The target is a bacterial type II toxin-antitoxin system toxin of the RelE/ParE family.

Target sequence: MTYDIHITAAAERDILRASDHIEFVLKNPQAADDLLDEAEAQINTLAEFPNKFKLVDDPVLASWGIHFVIVNGYLAFYIINEETHRVTIVRFLFQKSNWTTILGHGFSLL

Starting minibinder sequence: MSEMEAFLRRLGVSEEEFREVLRIAAEEQGSRRARRVLRDFAENGATLPVLRRYYSMFEALVMVRKWKRAERAAAQ

Co-folded model of the target and the binder:
């Protein structure tokens, strides 16, 4: 069963910000390319294997069905809609950020 | 400045270069999505809403970055 992958506007902005930071602040365009290549590879696996990666450890966010996949020091957070066969990438955040707070606040605004 | 113009500037490519990225995907890689985007651009203008019918901004970013790497390698 192949799932449709949707990337939210917020997640797109997150990815661009991460890539830009690596390329222009850290001055490492190769690492920025590597991040995007790894993000592409990991996100594309979700079309075939949406349950490949576990729920986040936070109990509230896990109760909302939020999974994560590790991408070169970042976490791509996603949810699965089994009725529509859709995976939605909701945020893409540095693994040492306050992502629990960011995700909690962002979901209350959806 | 349009959203498409702003996006392309962020990626460091012209509209002409982005059309070349799409042409390569359509003609050399057999991408039906790229063919449809190019046809819709001709009919409705090269705008972000037209592009988003077929590609996420992430997918477009990745395509452009891969094209830039290929162009640099060919110039070596």
């Amino acid at each position: 069963m192949t799932y449709d992958i949707h990337i939210t506007a917020a997640a797109e902005r997150d990815i661009l910000r991460a890539s830009d930071h690596i390329e222009f602040v850290l001055k490492n365009p190769q690492a920025a390319d590597d991040l995007l290549d790894e993000a592409e590879a990991q996100i594309n696996t979700l079309a075939e294997f949406p349950n490949k990666f576990k729920l986040v450890d936070d109990p509230v966010l896990a109760s909302w069905g939020i999974h994560f996949v590790i991408v070169n020091g970042y976490l791509a957070f996603y949810i699965i809609n089994e009725e529509t066969h859709r995976v939605t990438i909701v945020r893409f955040l540095f693994q040492k950020s306050n992502w629990t707070t960011i995700l909690g606040h962002g979901f209350s605004l959806l | 400045m349009s959203e498409m113009e702003a996006f392309l500037r962020r990626l460091g490519v012209s509209e002409e270069e982005f059309r070349e990225v799409l042409r390569i995907a359509a003609e050399e890689q057999g991408s039906r999505r790229a063919r449809r985007v190019l046809r819709d651009f001709a009919e409705n203008g090269a705008t972000l809403p037209v592009l988003r019918r077929y590609y996420s901004m992430f997918e477009a970013l990745v395509m452009v970055r891969k094209w830039k790497r290929a162009e640099r390698a060919a110039a070596q």

Every structure and every effect on binding described here comes from computation rather than experiment.

The starting binder is the first template, the design against which variants are compared until one surpasses it. Met57Tyr/Arg69Met alters its fifth helix, where Met57 rests against target Glu12 and forms a backbone hydrogen bond with it, while Arg69 pairs with target Asp33 and Asp37. Under these mutations, the interface is predicted to become much weaker. No reliable binding arrangement emerges. Removing a positive charge from beside two carboxylates is a plausible cause, although the tyrosine may contribute.

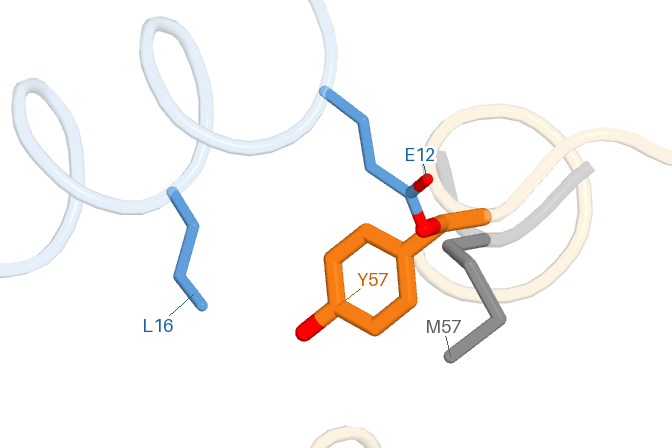
Met57Tyr near target Glu12 and Leu16, with the old side chain gray, the new one orange and target residues blue. The close-ups each come from a single predicted structure, whose polar contacts are dashed; some don't hold up in repeat predictions, and the text doesn't count them.

Arg65Ile/Lys66Gln changes two neighbors on that helix. Arg65 forms salt bridges with target Glu23 and Asp33, hydrogen-bonds to the Pro29 backbone and lies against Leu36; Lys66 pairs with target Glu40. Grafting the mutations onto the template greatly loosens its predicted grip. The model cannot place the binder with confidence, probably because neither neutral replacement can form salt bridges to this acidic surface.

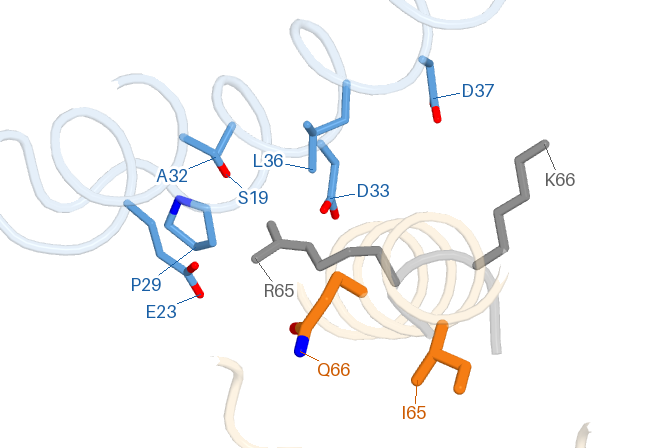
Arg65Ile/Lys66Gln, overlaid on the template's pose, near target Glu23, Pro29, Asp33 and Leu36.

Leu61Tyr/Arg65Tyr/Lys66Leu replaces the same basic pair along with Leu61, which sits against target Leu16 and Leu36. The combination likely disfavors complex formation, and strongly. The binder's position becomes uncertain. Two charges are again lost, and a bulky, polar-tipped ring may also fit poorly between the target's leucines.

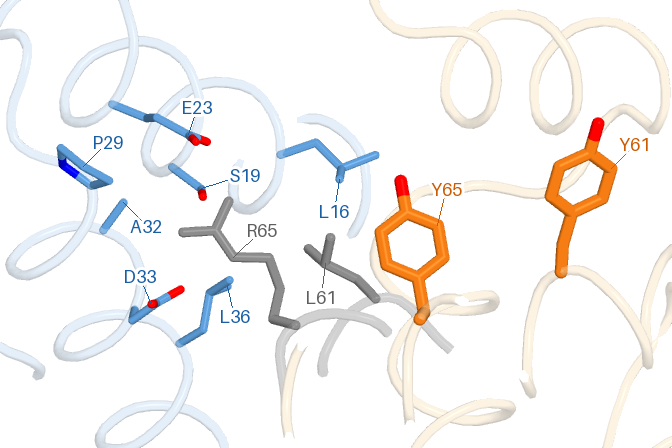
Arg65Tyr and Leu61Tyr, overlaid on the template's pose, near target Leu16, Glu23, Asp33 and Leu36.

In Arg10Tyr/Val62Tyr, the outgoing Arg10 of the first helix leans on target Leu16, and Val62 only grazes target Leu36 and Glu40. With these mutations, the modelled interface becomes far weaker. No dependable complex is found. Tyrosine may be too large for the valine's space, though its effect cannot be separated from the loss of arginine.

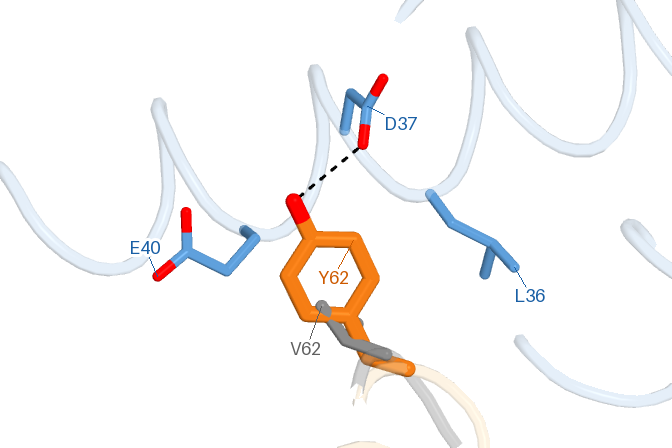
Val62Tyr near target Leu36, Asp37 and Glu40.

Arg69Ser/Arg72Lys changes two arginines that both pair with target Asp33, Arg69 also reaching Asp37. Adding these mutations to the template sharply loosens its computed grip. The binder has no well-defined placement. Lysine keeps its charge, whereas serine is short and neutral, so position 69 is the likelier source of the loss.

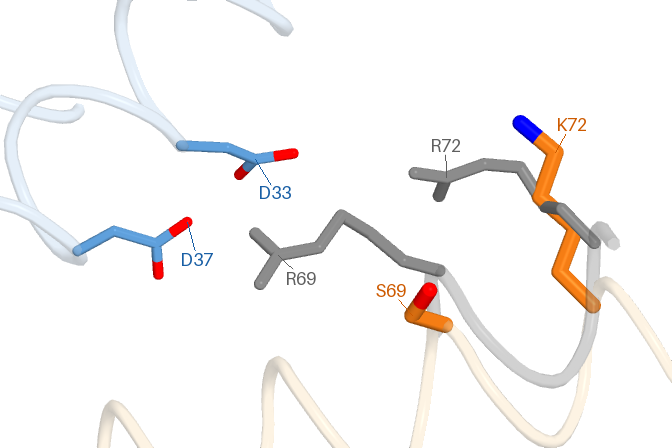
Arg69Ser/Arg72Lys near target Asp33 and Asp37.

Arg33Lys/Tyr55Met involves the binder's third helix and the loop before its fifth, at positions with no persistent target contact. The pair likely favors complex formation, and the variant becomes the template. Neither new residue engages the target consistently, so the contacts offer no explanation; an effect on the binder's own shape is possible.

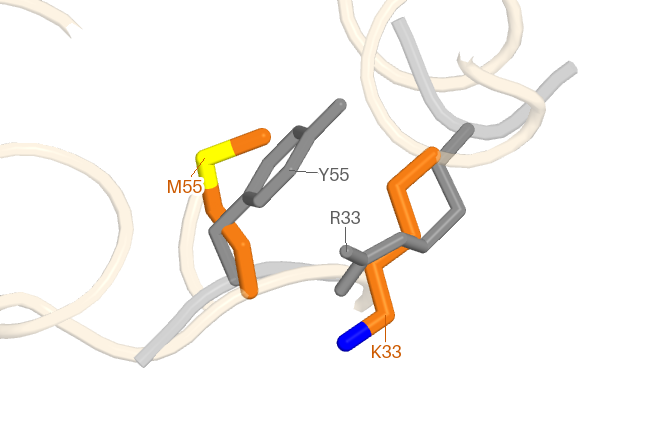
Arg33Lys/Tyr55Met, with no target residue near enough to show.

Ser56Thr/Met57Phe/Phe58Leu spans the entrance to the fifth helix. Ser56 brushes target Ile7 and Glu12, Met57 meets Glu12, and Phe58 lies among target Ile7, Ile15, Leu36, Ala39 and Glu40. Under these mutations, the interface is expected to become stronger, and all three pass into the template. Thr56 now rests on target Ile5, Phe57 covers Glu12 and Leu16, and Leu58 keeps to Ala39 and Glu40. Binder Arg10 trades a salt bridge with target Asp20 for one with Glu12. Binder Arg65 loses its hydrogen bond to Pro29, and Lys66 its pairing with Glu40, while binder Glu59 moves against that like-charged glutamate. Better-distributed nonpolar contact may outweigh these costs, but no single mutation can be credited.

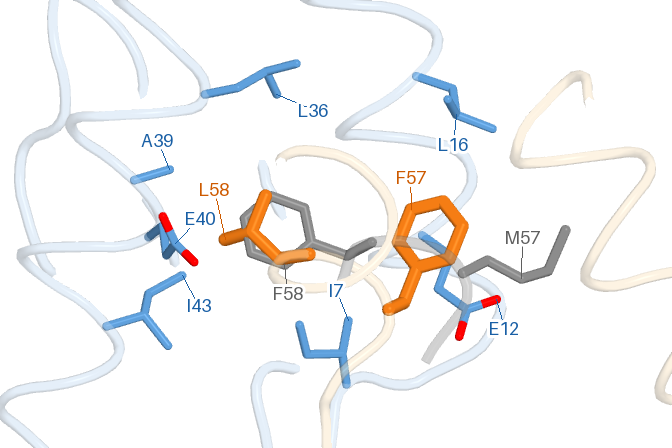
Phe58Leu and Met57Phe near target Ile7, Glu12, Leu16, Ala39 and Glu40.

Arg52Lys/Leu58Tyr/Leu61Met changes a fourth-helix arginine paired with target Glu12 and two leucines, Leu58 against target Ala39 and Glu40 and Leu61 against Leu16 and Leu36. Grafting them onto the template greatly weakens its predicted hold. The model settles on no trustworthy arrangement. Phenylalanine was accommodated at 58 earlier, so tyrosine's hydroxyl, which is costly to bury, is one suspect; the other two mutations may matter too.

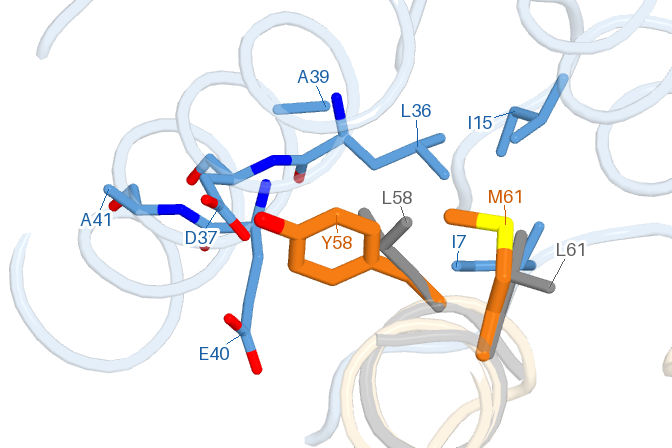
Leu58Tyr and Leu61Met, overlaid on the template's pose, near target Ile7, Ile15, Leu36, Ala39 and Glu40.

In Leu8Ala/Glu59Asp, Leu8 of the first helix has no regular target contact, while Glu59 presses against target Glu40 and hydrogen-bonds to Asn44. These mutations likely favor complex formation, and both are carried forward in a new template. The binder settles somewhat differently. Asp59 keeps the hydrogen bond and remains near Glu40 but no longer presses on it. The shorter acid may ease an awkward approach, although Ala8, still without a target partner, could act indirectly.

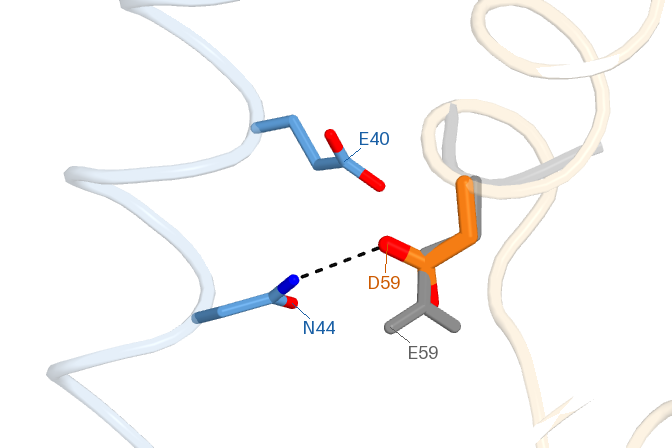
Glu59Asp near target Glu40 and Asn44.

Leu58Trp/Asp59Asn replaces the leucine against target Ala39 and Glu40 and the aspartate bonded to target Asn44. Under this pair, the computed interface becomes much weaker. Trp58 reaches target Ile7, Glu12, Ile15, Leu36 and Glu40, but the binder moves, its Phe57 leaves target Leu16, and Asn59 merely skims Glu40 without bonding to Asn44. The large indole probably displaces its neighbors, so touching more residues need not mean a better fit.

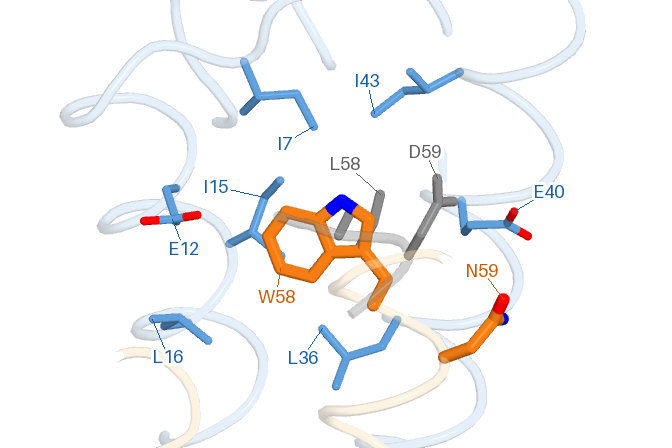
Leu58Trp/Asp59Asn near target Ile7, Glu12, Ile15, Leu36 and Glu40.

Ala46Pro/Thr47Ser/Pro49Ala alters a binder loop and the start of the fourth helix, at residues that do not consistently meet the target. Grafting these onto the template leaves its predicted grip essentially unchanged, and they are not retained. The new residues also lack lasting contacts, which may explain the tolerance, although the binder repositions and its Arg69 now lies against target Asp33.

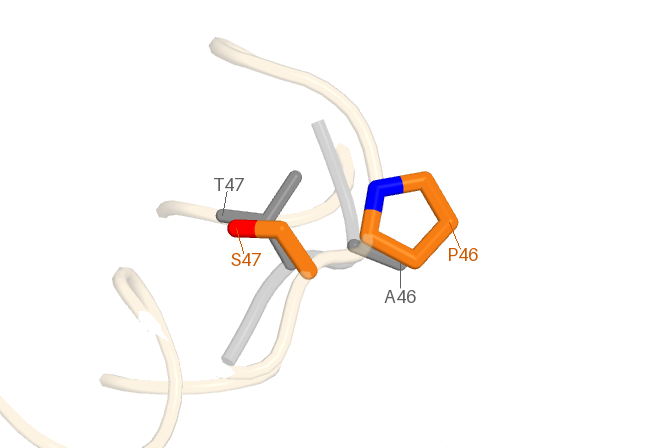
Ala46Pro and Thr47Ser, with no target residue within drawing range.

Arg19Leu/Arg32Glu replaces arginines in the second and third helices, neither with a stable target partner. The pair likely leaves complex formation about the same, so the template stands. In an altered pose, Glu32 makes a backbone hydrogen bond with target Asp20 and contacts Phe24. Binder Gln29, Val64 and Arg65 gain contacts with target Arg13, Ile7 and Glu12, respectively, while binder Phe57 loses target Leu16. The rearrangement seems to bring no net advantage.

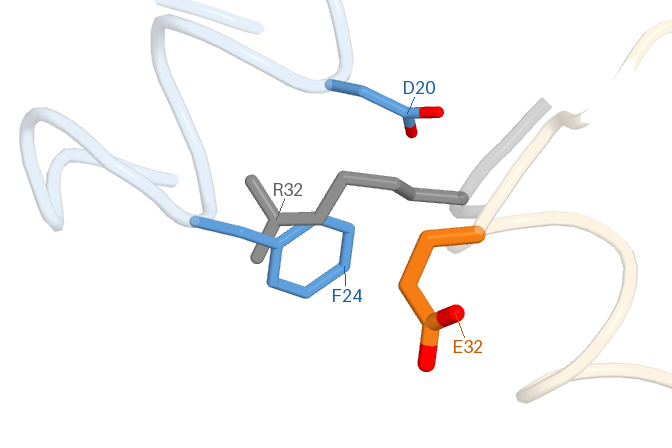
Arg32Glu near target Asp20 and Phe24, with the template overlaid on the variant's pose.

Asp59Glu/Val62His restores the longer acid beside target Glu40 and Asn44 and replaces a valine that now nestles against target Leu36 and Glu40. With these mutations, the interface is predicted to become far weaker. The binder cannot be placed reliably. Earlier templates accommodated Glu59, so suspicion falls mainly on histidine, which, like the tyrosine tried at 62, is larger and more polar than valine.

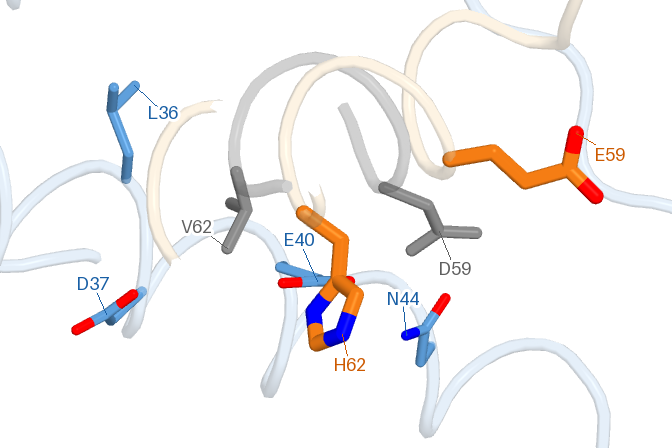
Asp59Glu/Val62His near target Leu36, Asp37, Glu40 and Asn44.

Thr56Ile/Leu61Phe changes the loop residue resting on target Ile5 and the leucine spanning target Leu16 and Leu36. Introducing the pair greatly loosens the template's modelled grip. No convincing complex results. Both replacements are hydrophobic, which suggests a problem of shape, though either could be responsible.

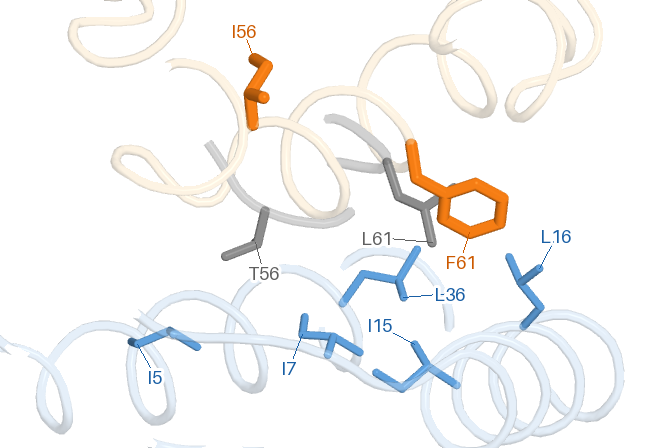
Thr56Ile/Leu61Phe near target Ile5, Ile7, Ile15, Leu16 and Leu36.

Lys33Glu/Leu61Ala reverses the charge of a binder lysine that now lightly touches target Asn44, and shortens the leucine between target Leu16 and Leu36. This combination likely disfavors complex formation by a wide margin. Glu33 has no lasting contact, and Ala61 scarcely reaches the two leucines. The binder slides, bringing its Leu58 onto target Ile15 and its Arg65 against target Ser19, with a hydrogen bond to that backbone. These gains apparently cannot offset the lost hydrophobic contact, and extra negative charge may also hurt.

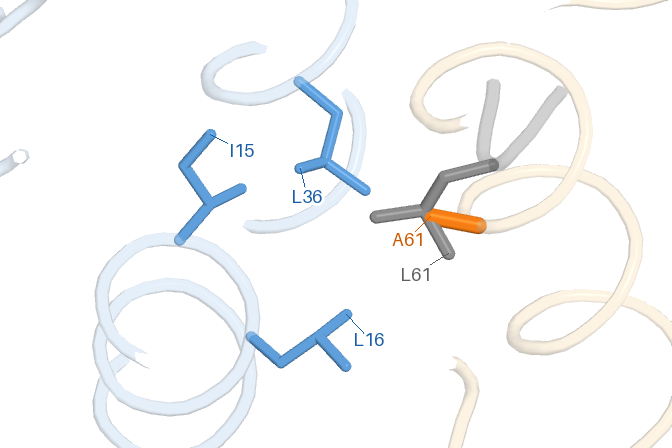
Leu61Ala near target Ile15, Leu16 and Leu36.

Lys33Gly/Phe57Asn replaces that same lysine at the fringe of target Asn44 and the ring covering target Glu12 and Leu16. Under these mutations, the interface is expected to become much weaker. The binding geometry is left unresolved. Small, polar asparagine is probably a poor cover for Leu16, and glycine may destabilize the third helix.

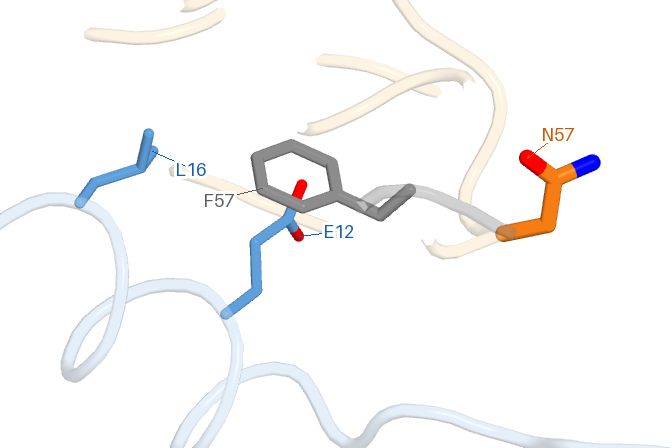
Phe57Asn near target Glu12 and Leu16.

In Arg65Leu/Arg69Phe, the outgoing Arg65 pairs with target Glu23 and lies along Leu36, while Arg69 pairs with target Glu23 and Asp33. Grafting the mutations onto the template severely weakens its predicted hold. The model finds no secure placement. As with earlier replacements at these positions, the likely cost is leaving target carboxylates without positive partners.

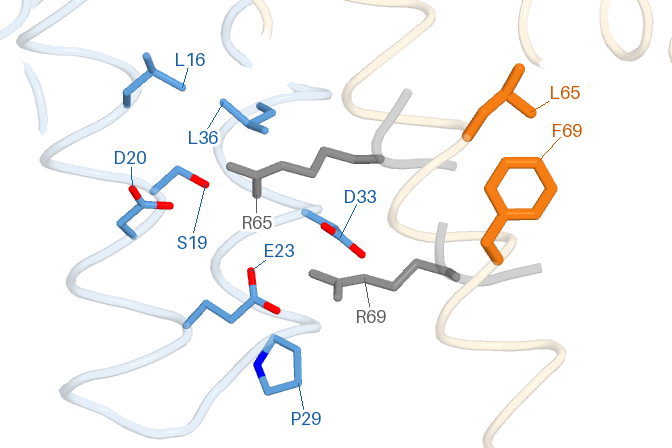
Arg65Leu/Arg69Phe, overlaid on the template's pose, near target Glu23, Pro29, Asp33 and Leu36.

Arg36Ala/Thr47Ser/Glu71Gln changes the third helix, a loop and the fifth helix, at binder positions without sustained target contacts. The set likely disfavors complex formation, though less severely than the preceding variant. The binder sits differently, but none of the new residues engages the target, and the contacts do not reveal the cause.

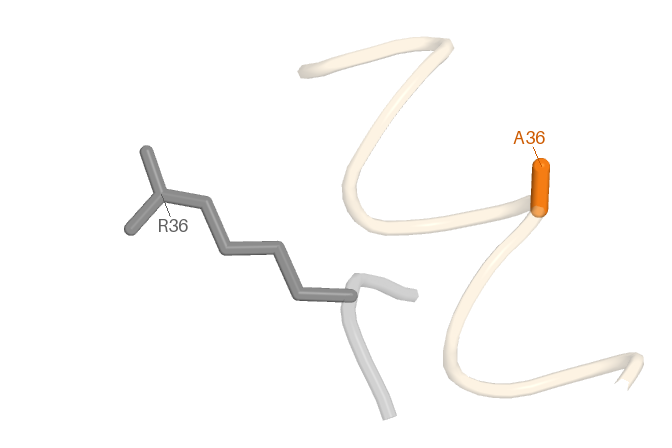
Arg36Ala, with the template overlaid on the variant's pose and no target residue near enough to show.

The best design overall is the template carrying Leu8Ala/Arg33Lys/Tyr55Met/Ser56Thr/Met57Phe/Phe58Leu/Glu59Asp. It is predicted to bind far better than the starting binder, through a confidently modelled interface.

Final sequence: MSEMEAFARRLGVSEEEFREVLRIAAEEQGSRKARRVLRDFAENGATLPVLRRYMTFLDALVMVRKWKRAERAAAQ

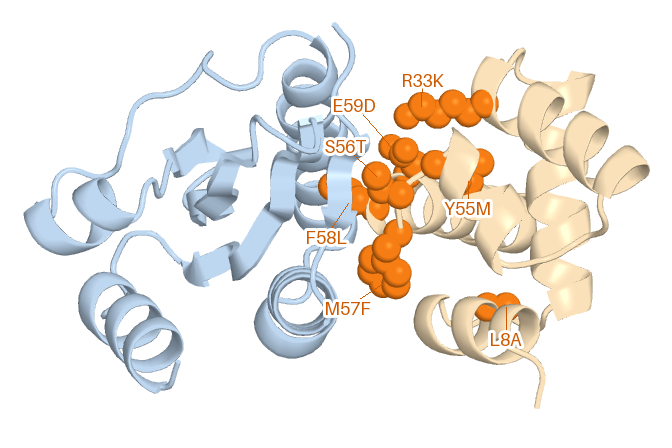
The whole final complex, with the target pale blue, the binder pale orange and side chains that differ from the start as orange spheres.

Against this target, the predictions favor a helix that combines closely fitted nonpolar side chains with well-placed positive charges. Binder Phe57 covers target Glu12 and Leu16, Leu58 meets Ala39 and Glu40, Leu61 spans Leu16 and Leu36, and Val62 fits against Leu36 and Glu40. Just before this helix, a compact Thr56 reaches target Ile5. Long basic side chains suit the acidic surroundings: binder Arg65 pairs with target Glu23, Arg69 with Glu23 and Asp33, and Arg10 with Glu12. At binder position 59, a short aspartate that hydrogen-bonds to target Asn44 is favored despite the nearby Glu40.

The predictions argue against neutral replacements at binder positions 65 and 69, a small polar residue at 57, tyrosine or tryptophan at 58, and rings at 62. At 61, every alternative tried, whether aromatic, methionine or alanine, belongs to a variant with much weaker predicted binding. Because mutations are always made in groups, these preferences are inferences from recurring patterns and chemistry, and they are best supported at 61, 65 and 69.